The target was an EthD domain-containing protein from Actinomycetes, and the sequence used may be a single domain of it.

Target sequence: MAEAADHYLWLVQLDIPEELEAEFNHIYDTEHAPAIAKVPGVIEVQRYVLETPVAGMQKYATTYRVTSPDLPQTPAWIAASAKGQWKTKISPHVVNARLSMFRAMP

The binder was a nanobody (VHH) with this starting sequence: ELQLVESGGGLVQAGGSLTVSCAASGRPFSSYIMGWSRQAPGKERELVAVIRASGKAKYADTVKGRFTISRDNAKNTLYLQMNSLKPEDTAMYYCAAIFFFGGYDFYWGQGTQVTVSG

Computed backbone of the complex, before any changes:
């Protein structure tokens, strides 16, 4: 009922140097995405890897279905996303990050 | 280099009010999401309020309705008005400049102590 009216997609696209990919994926799956998924207002988190290389396209994408377009700029989200090994080992090496907020169409 | 200096902390009775301030220097203040964090002894640092350059503010549930964050971009100054203070609000309060580089990261000030008695 409420789901049909008000939800949004936060799309995060990014690259990482090849030598860090294994650690990046491990930390993302075991720490980073789970921490963000616990933030009130996160409905669903799904990670993707680019199936067919396309020039200029980031290799990794994460979709977050959320109840509010402001959620990624709230204290709860910011704190959850800035924790642990992501902050110390991954964040400094991320390149080509693109961040987009989409509203679900009726 | 961005420098952040907090002031205005002190001792206040439960139910009282207090405003803390943060002066920023070294880099344009207007480029950052600004925020306040607090840390009580033996506890993890808690981000309690953030405010975008536009003035749009968001709060942690623990302080919503009691605390108001504001910014004066012309003076490079950030404020936190704290009302209806409780003993559990006792903490070192840190100004934060929040930026995104592959993830959120922070510049912190040295902090100002707020102690709520009673």
């Amino acid at each position: 009922m409420a789901e049909a009216a008000d939800h949004y997609l936060w799309l995060v696209q990014l690259d990482i140097p090849e030598e860090l990919e294994a650690e990046f994926n491990h930390i993302y799956d075991t720490e980073h995405a789970p921490a963000i998924a616990k933030v009130p207002g996160v409905i669903e988190v799904q990670r993707y890897v680019l199936e067919t290389p396309v020039a200029g396209m980031q290799k990794y994408a994460t979709t977050y279905r959320v109840t509010s377009p402001d959620l990624p700029q709230t204290p709860a989200w910011i704190a959850a996303s800035a924790k642990g090994q992501w902050k110390t080992k991954i964040s400094p090496h991320v390149v080509n990050a693109r961040l987009s907020m989409f509203r679900a169409m009726p | 280099e961005l420098q952040l200096v907090e002031s205005g902390g002190g001792l206040v009775q439960a139910g009282g009010s207090l405003t803390v301030s943060c002066a920023a220097s070294g880099r344009p203040f207007s480029s950052y999401i600004m925020g306040w964090s607090r840390q009580a002894p033996g506890k993890e640092r808690e981000l309690v309020a953030v405010i975008r350059a536009s003035g749009k503010a968001k709060y942690a549930d623990t302080v919503k309705g009691r605390f108001t964050i504001s910014r004066d971009n012309a003076k490079n100054t950030l404020y936190l008005q704290m009302n209806s203070l409780k003993p559990e609000d006792t903490a070192m309060y840190y100004c934060a400049a929040i930026f995104f580089f592959g993830g959120y990261d922070f510049y912190w000030g040295q902090g100002t102590q707020v102690t709520v008695s009673g």

The site on the target was largely helical, comprising Pro72, Gln73, Pro75, Trp77, Ile78, Ser81, Trp86, Lys87 and Ser91, together with Asp70, Thr74, Ala82, Val94 and Ala97 in loops and Leu99 on a strand. Residues are numbered sequentially along each chain, not by an antibody scheme. Nothing was measured in a laboratory: all structures and outcomes were computed predictions. Each step mutated the best design so far, called the reference, and was compared with it.

In step 1, p.Asp105Thr in CDR3 was predicted to be strongly deleterious. Asp105 had rested against the target's Lys87 and formed a salt bridge with it, whereas the variant could not be placed reliably on the target. Threonine is uncharged, so the lost charge pair was a likely cause. The starting design remained the reference.

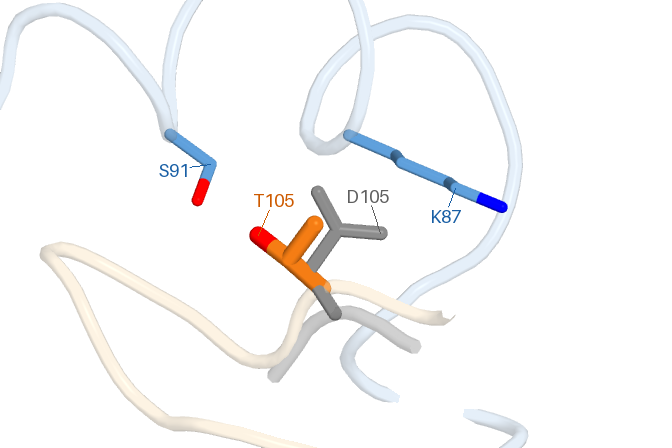
The p.Asp105Thr mutation is shown near target Lys87 and Ser91, with the old side chain gray, the new one orange and target residues blue. In every panel, a dashed line is a polar contact in that particular model; the text counts only contacts that most of the models share.

Step 2, p.Lys58Leu in CDR2, made the nanobody more likely to bind, by the model. Lys58 had lain against the target's Asp70 and Thr74, forming a salt bridge with the aspartate. Leucine gave up that bridge but kept both packing contacts and added Gln73, while elsewhere the binder's Phe101 lost contact with target Pro92. Packing apparently mattered more than charge at position 58. This variant became the reference.

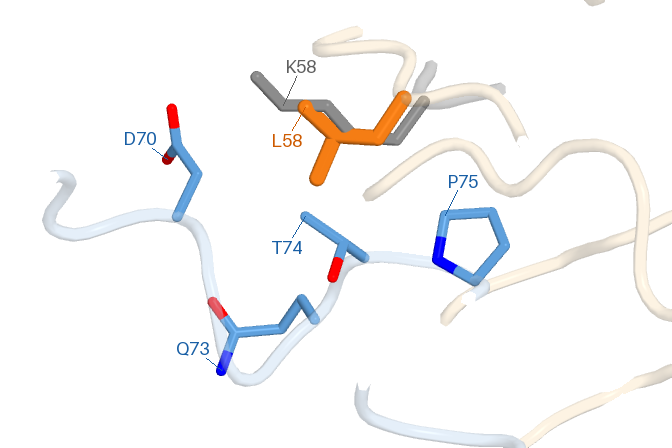
The p.Lys58Leu mutation is shown with target Asp70, Gln73, Thr74 and Pro75.

Step 3 introduced p.Tyr104His in CDR3, which was predicted to be deleterious and was not kept. Tyrosine had hydrogen-bonded to the backbone of target Pro72 while leaning on Ile78. Histidine still met Ile78, added Ala82 and bonded to Ser81 instead. The shorter side chain probably could not reach Pro72, and its new contacts did not appear to compensate.

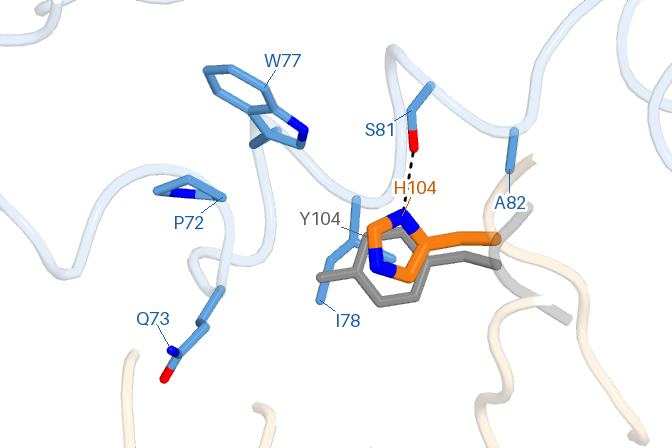
The p.Tyr104His mutation appears among target Pro72, Ile78, Ser81 and Ala82.

With p.Gly102Phe in CDR3, step 4 left the design far less likely to bind, by the model. Glycine had only grazed the target's Trp86, Ser91 and Val94, yet its replacement yielded no dependable complex. Glycine takes little room and permits backbone angles that other residues disfavor, and either property may have been needed. Gly102 stayed.

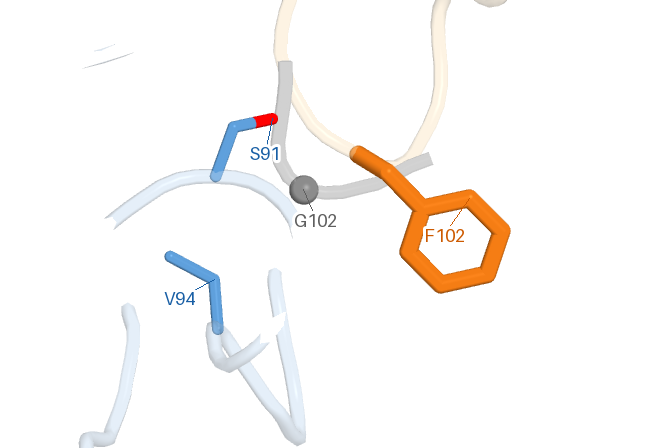
The p.Gly102Phe mutation is drawn beside target Ser91 and Val94.

Step 5 combined p.Lys56Ile in CDR2 with p.Ile98Phe in CDR3, and the pair was predicted to be strongly deleterious. Lys56 had formed a salt bridge with target Asp70, and Ile98 had sat against target Ile78. The model found no convincing arrangement for the variant, so lost charge could not be distinguished from added bulk as the cause. Neither mutation was kept.

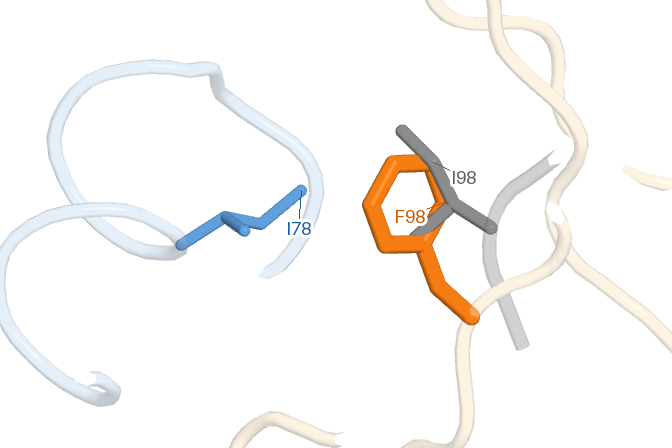
The p.Ile98Phe mutation is shown next to target Ile78.

In step 6, p.Leu58Tyr was predicted to be neutral. Tyrosine covered the same target residues as leucine, namely Asp70, Gln73 and Thr74, and the binder's Val50 gained a contact with target Ile78. This patch seemed to accept aliphatic and aromatic packing about equally. The reference kept leucine.

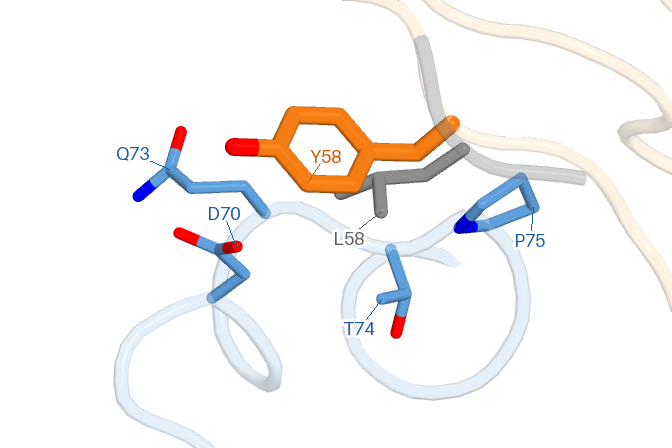
The p.Leu58Tyr mutation appears with target Asp70, Gln73, Thr74 and Pro75.

Step 7 paired p.Tyr59Phe in CDR2 with p.Gly102Lys, and by the model, binding became far less likely. Tyr59 had only brushed target Pro75, just as Gly102 had brushed Trp86, Ser91 and Val94. The variant had no reliable placement and was discarded. Given step 4, the loss of glycine was the likelier cause, although this pair could not establish it.

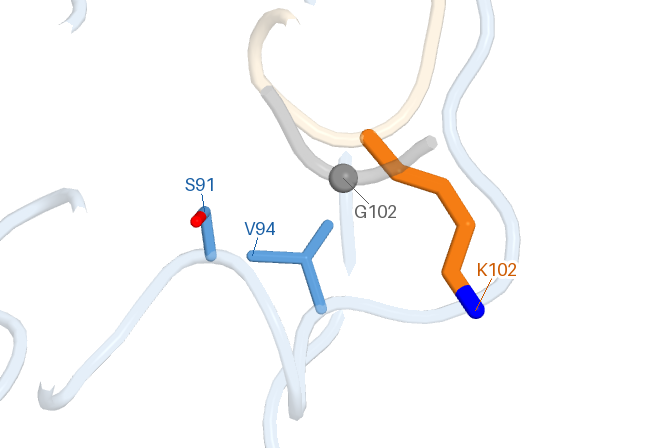
The p.Gly102Lys mutation is drawn near target Ser91 and Val94.

The mutations of step 8, p.Ile98Val and p.Tyr104Asn, were together predicted to be strongly deleterious. Both original residues had pressed on target Ile78, and Tyr104 had also supplied the bond to the Pro72 backbone. Shortening both may have left Ile78 poorly covered, but no trustworthy complex emerged to confirm this. The reference was unchanged.

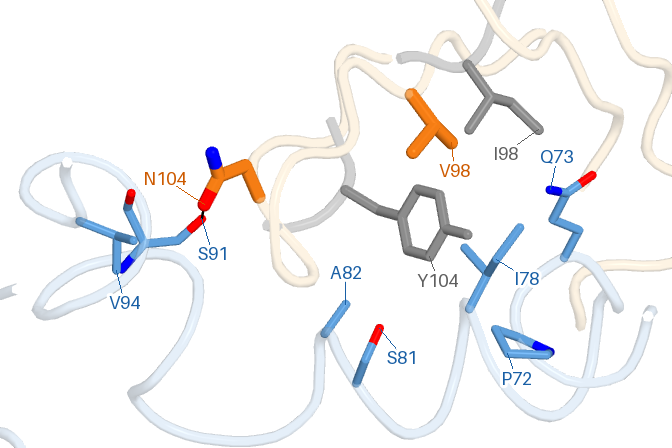
The p.Tyr104Asn and p.Ile98Val mutations are shown with target residues including Pro72, Gln73, Ile78, Ser81 and Ala82.

Step 9, p.Tyr59Gly, had a neutral predicted effect. Glycine, like tyrosine, made only glancing contact with target Pro75, and the binder's neighboring Ala60 now settled against that proline. Removing a whole aromatic side chain at no evident cost suggested that it contributed little to the interface. With no gain either, Tyr59 was retained.

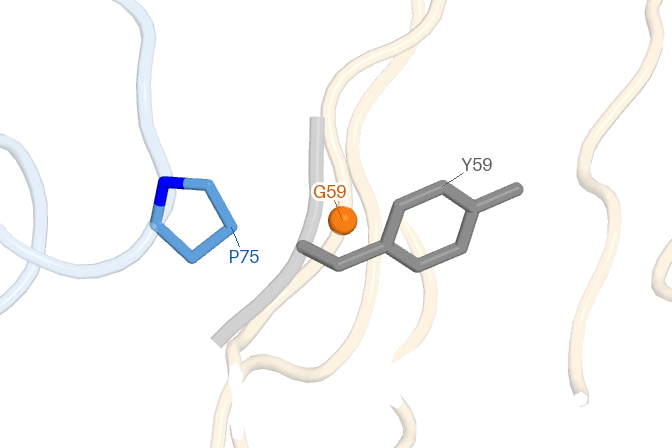
The p.Tyr59Gly mutation appears beside target Pro75.

In step 10, p.Val50Leu in CDR2 made binding far less likely, by the model. Valine had fitted against target Pro75, but the leucine variant could not be positioned with confidence. Leucine is only one carbon larger, though it branches farther from the backbone, and a snug space may not have accommodated that shape. Val50 stayed.

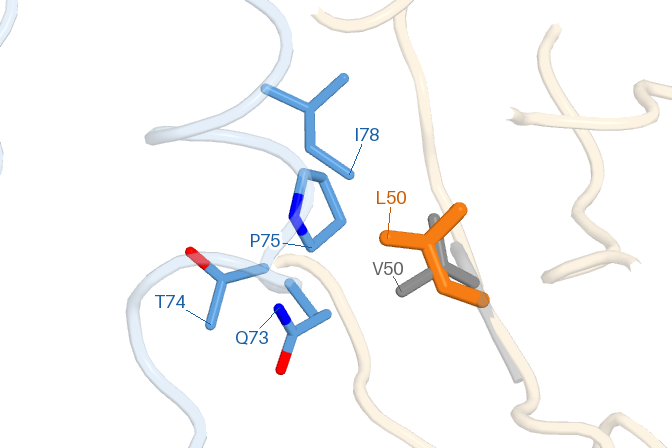
The p.Val50Leu mutation is shown with target Gln73, Thr74, Pro75 and Ile78.

Step 11 tested p.Ile98Leu, which was predicted to be strongly deleterious and was dropped. Isoleucine had contacted target Ile78, whereas leucine gave no credible complex. The two residues are isomers, so the result pointed to shape rather than size or hydrophobicity. A chemically conservative mutation can still be disruptive where side chains fit closely.

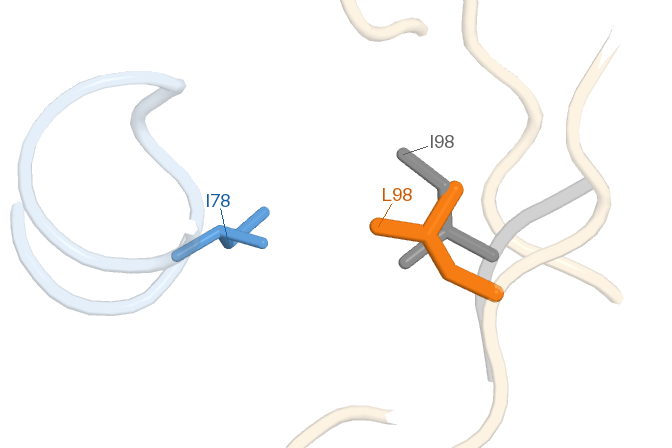
The p.Ile98Leu mutation is drawn next to target Ile78.

Step 12 joined p.Tyr59Phe to p.Tyr104Pro, giving a design far less likely to bind, by the model. Tyr59 had merely skimmed target Pro75, while Tyr104 had engaged Pro72 and Ile78. The variant's placement was too uncertain to read contacts from. Proline cannot make tyrosine's hydrogen bond and also constrains the backbone, making it the more plausible cause. The reference stood.

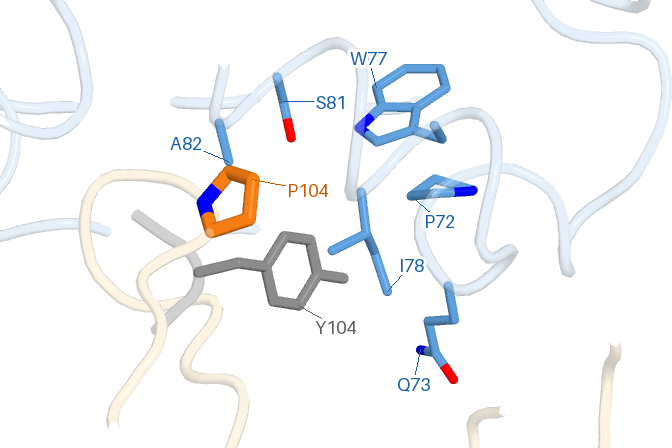
The p.Tyr104Pro mutation appears among target Pro72, Gln73, Trp77 and Ile78.

In step 13, p.Lys56Tyr with p.Tyr104Trp was predicted to be deleterious. Tyr56 replaced the salt bridge to target Asp70 with a hydrogen bond and packing. Trp104 preserved the contacts with target Pro72 and Ile78 and added Gln73, and the binder's Phe101 gained a backbone hydrogen bond with target Ser91. The lost charge or the bulkier ring may have outweighed these additions, and neither mutation was carried forward.

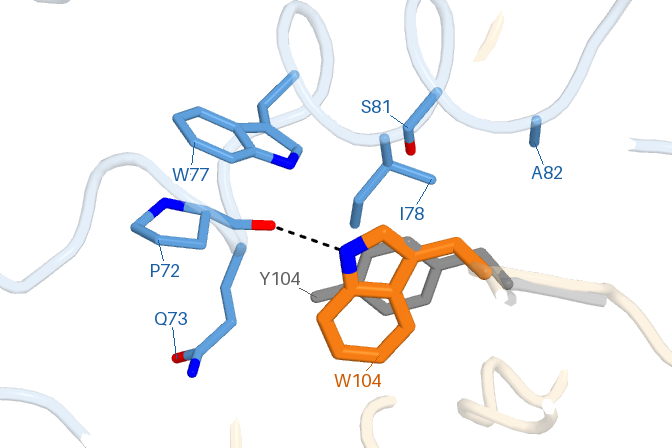
The p.Tyr104Trp mutation is shown with target Pro72, Gln73, Trp77 and Ile78.

For step 14, which combined p.Lys56Val and p.Tyr104Ala, the predicted effect was strongly deleterious. Valine could not reproduce the salt bridge to target Asp70, and alanine lacked the ring and hydroxyl that had met Ile78 and Pro72. No reliable complex was obtained, and the two losses could not be separated. The reference was retained.

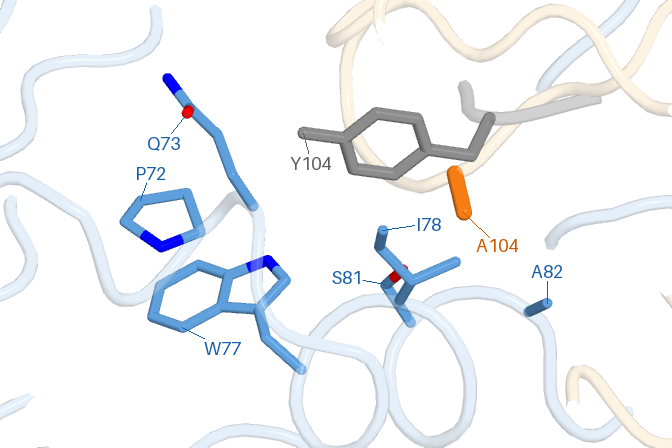
The p.Tyr104Ala mutation is drawn among target Pro72, Ile78, Ser81 and Ala82.

Step 15, p.Phe101Arg in CDR3, was predicted to be strongly beneficial. Both phenylalanine and arginine made only marginal contact with target Ser91, so the contacts did not explain the gain. One possibility was that a charged side chain suited this peripheral position better than a hydrophobic ring. The variant, carrying Leu58 and Arg101, became the reference.

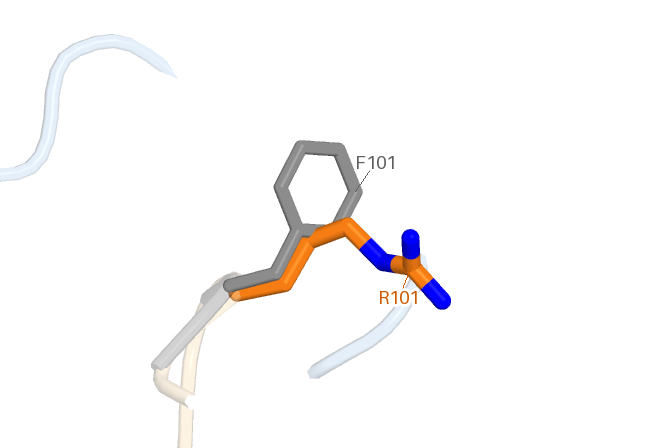
The p.Phe101Arg mutation is shown with no target residue close enough to be drawn.

Step 16 brought together p.Ile33Met in CDR1 and p.Tyr104His, and the design was less likely to bind, by the model. Methionine preserved isoleucine's contact with target Gln73. Histidine stayed against Ile78 but again exchanged the Pro72 bond for one to Ser81. Elsewhere, the binder's Arg52 lost its salt bridge to target Asp70, and Ile98 lost its contact with Ile78. The resemblance to step 3 suggested that histidine contributed, and the pair was set aside.

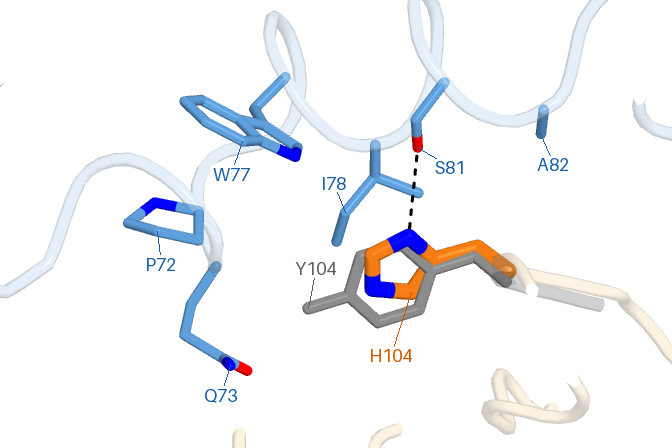
The p.Tyr104His mutation appears with target Pro72, Ile78, Ser81 and Ala82.

In step 17, p.Phe100Val in CDR3 was predicted to be strongly deleterious. Phenylalanine had lain against Leu99 on the target's strand, which valine scarcely reached. The binder's Arg101 gained a backbone hydrogen bond with target Ser91, while Arg52 lost its bridge to Asp70. A large hydrophobic side chain seemed necessary to span the gap to Leu99, and Phe100 was kept.

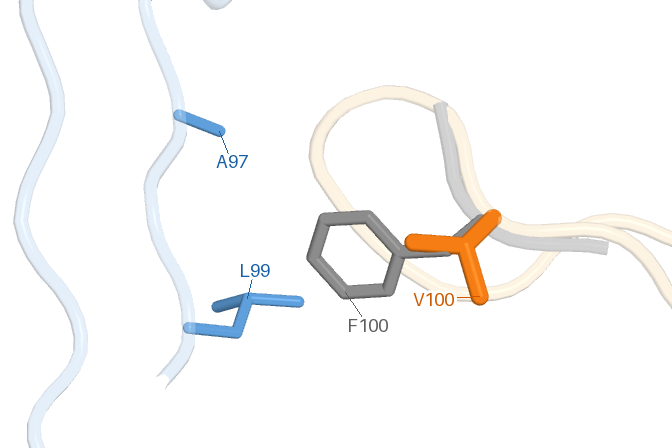
The p.Phe100Val mutation is drawn beside target Ala97 and Leu99.

Step 18 made p.Arg52Thr and p.Tyr59Phe, both in CDR2, and by the model, binding became more likely. Thr52 kept arginine's packing against target Gln73 but gave up its salt bridge to Asp70, and Phe59 touched Pro75 as lightly as tyrosine had. These contacts offered no clear reason for the gain, and neither mutation was tested alone. Both entered the reference.

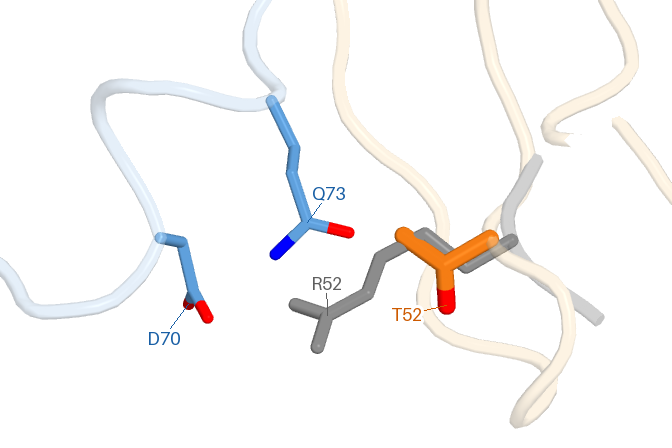
The p.Arg52Thr mutation is shown with target Asp70 and Gln73.

Step 19 combined p.Phe59Asp with p.Tyr104Arg and was predicted to be strongly deleterious. Asp59 still only grazed target Pro75, and Arg104 retained both the Pro72 backbone bond and the Ile78 packing, so the contacts did not account for the decline. The new charges or the lost rings may have been responsible. Neither mutation was kept.

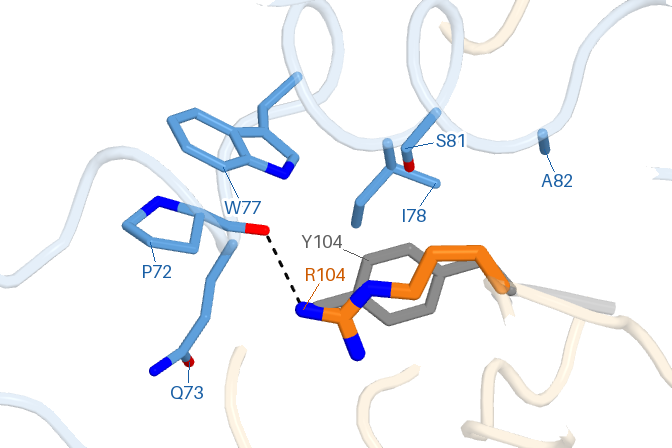
The p.Tyr104Arg mutation appears among target Pro72, Gln73, Trp77 and Ile78.

The best design overall was the reference set in step 18, which carried p.Arg52Thr, p.Lys58Leu, p.Tyr59Phe and p.Phe101Arg. By the model, it was far more likely to bind than the starting design, and its interface was predicted with confidence.

Final sequence: ELQLVESGGGLVQAGGSLTVSCAASGRPFSSYIMGWSRQAPGKERELVAVITASGKALFADTVKGRFTISRDNAKNTLYLQMNSLKPEDTAMYYCAAIFFRGGYDFYWGQGTQVTVSG

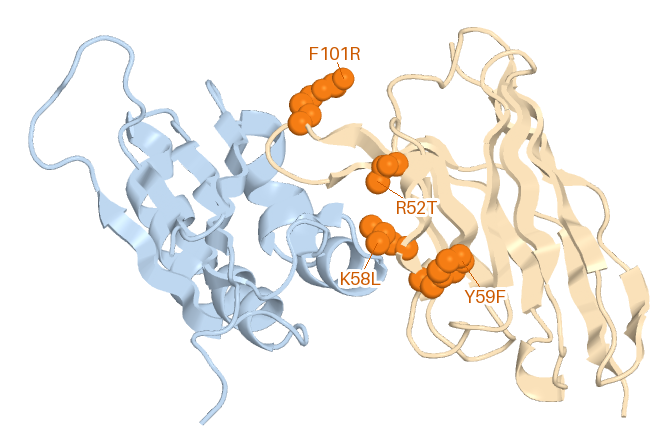
The whole final complex is shown with the target pale blue, the binder pale orange and the side chains that differ from the start as orange spheres.

The predictions favored a binder that fitted hydrophobic side chains closely around the target's Pro75 and Ile78. Framework Leu47 met both, Val50 met Pro75, Ile98 met Ile78, and Phe106 met Ile78 and Ala82, although positions 47 and 106 were never varied. In CDR3, the model preferred a large hydrophobic residue at 100 for target Leu99, glycine at 102, whose backbone bonded to Trp86 in the final complex, and an acidic residue at 105 for Lys87. At 104 it preferred tyrosine, which combined a ring against Ile78 with a hydrogen bond to the Pro72 backbone.

Around this center, the predictions favored leucine or tyrosine over lysine at binder position 58, arginine over phenylalanine at 101, and Thr52 together with Phe59. Lysine at 56, opposite target Asp70, remained the safest choice, though it was only ever replaced alongside another mutation. The changes to avoid, by the model, were leucine at 50 or 98, a small residue at 100, a bulky one at 102, loss of the charge at 105, and replacement of Tyr104, since every variant without it fared worse, even when its contacts appeared to survive.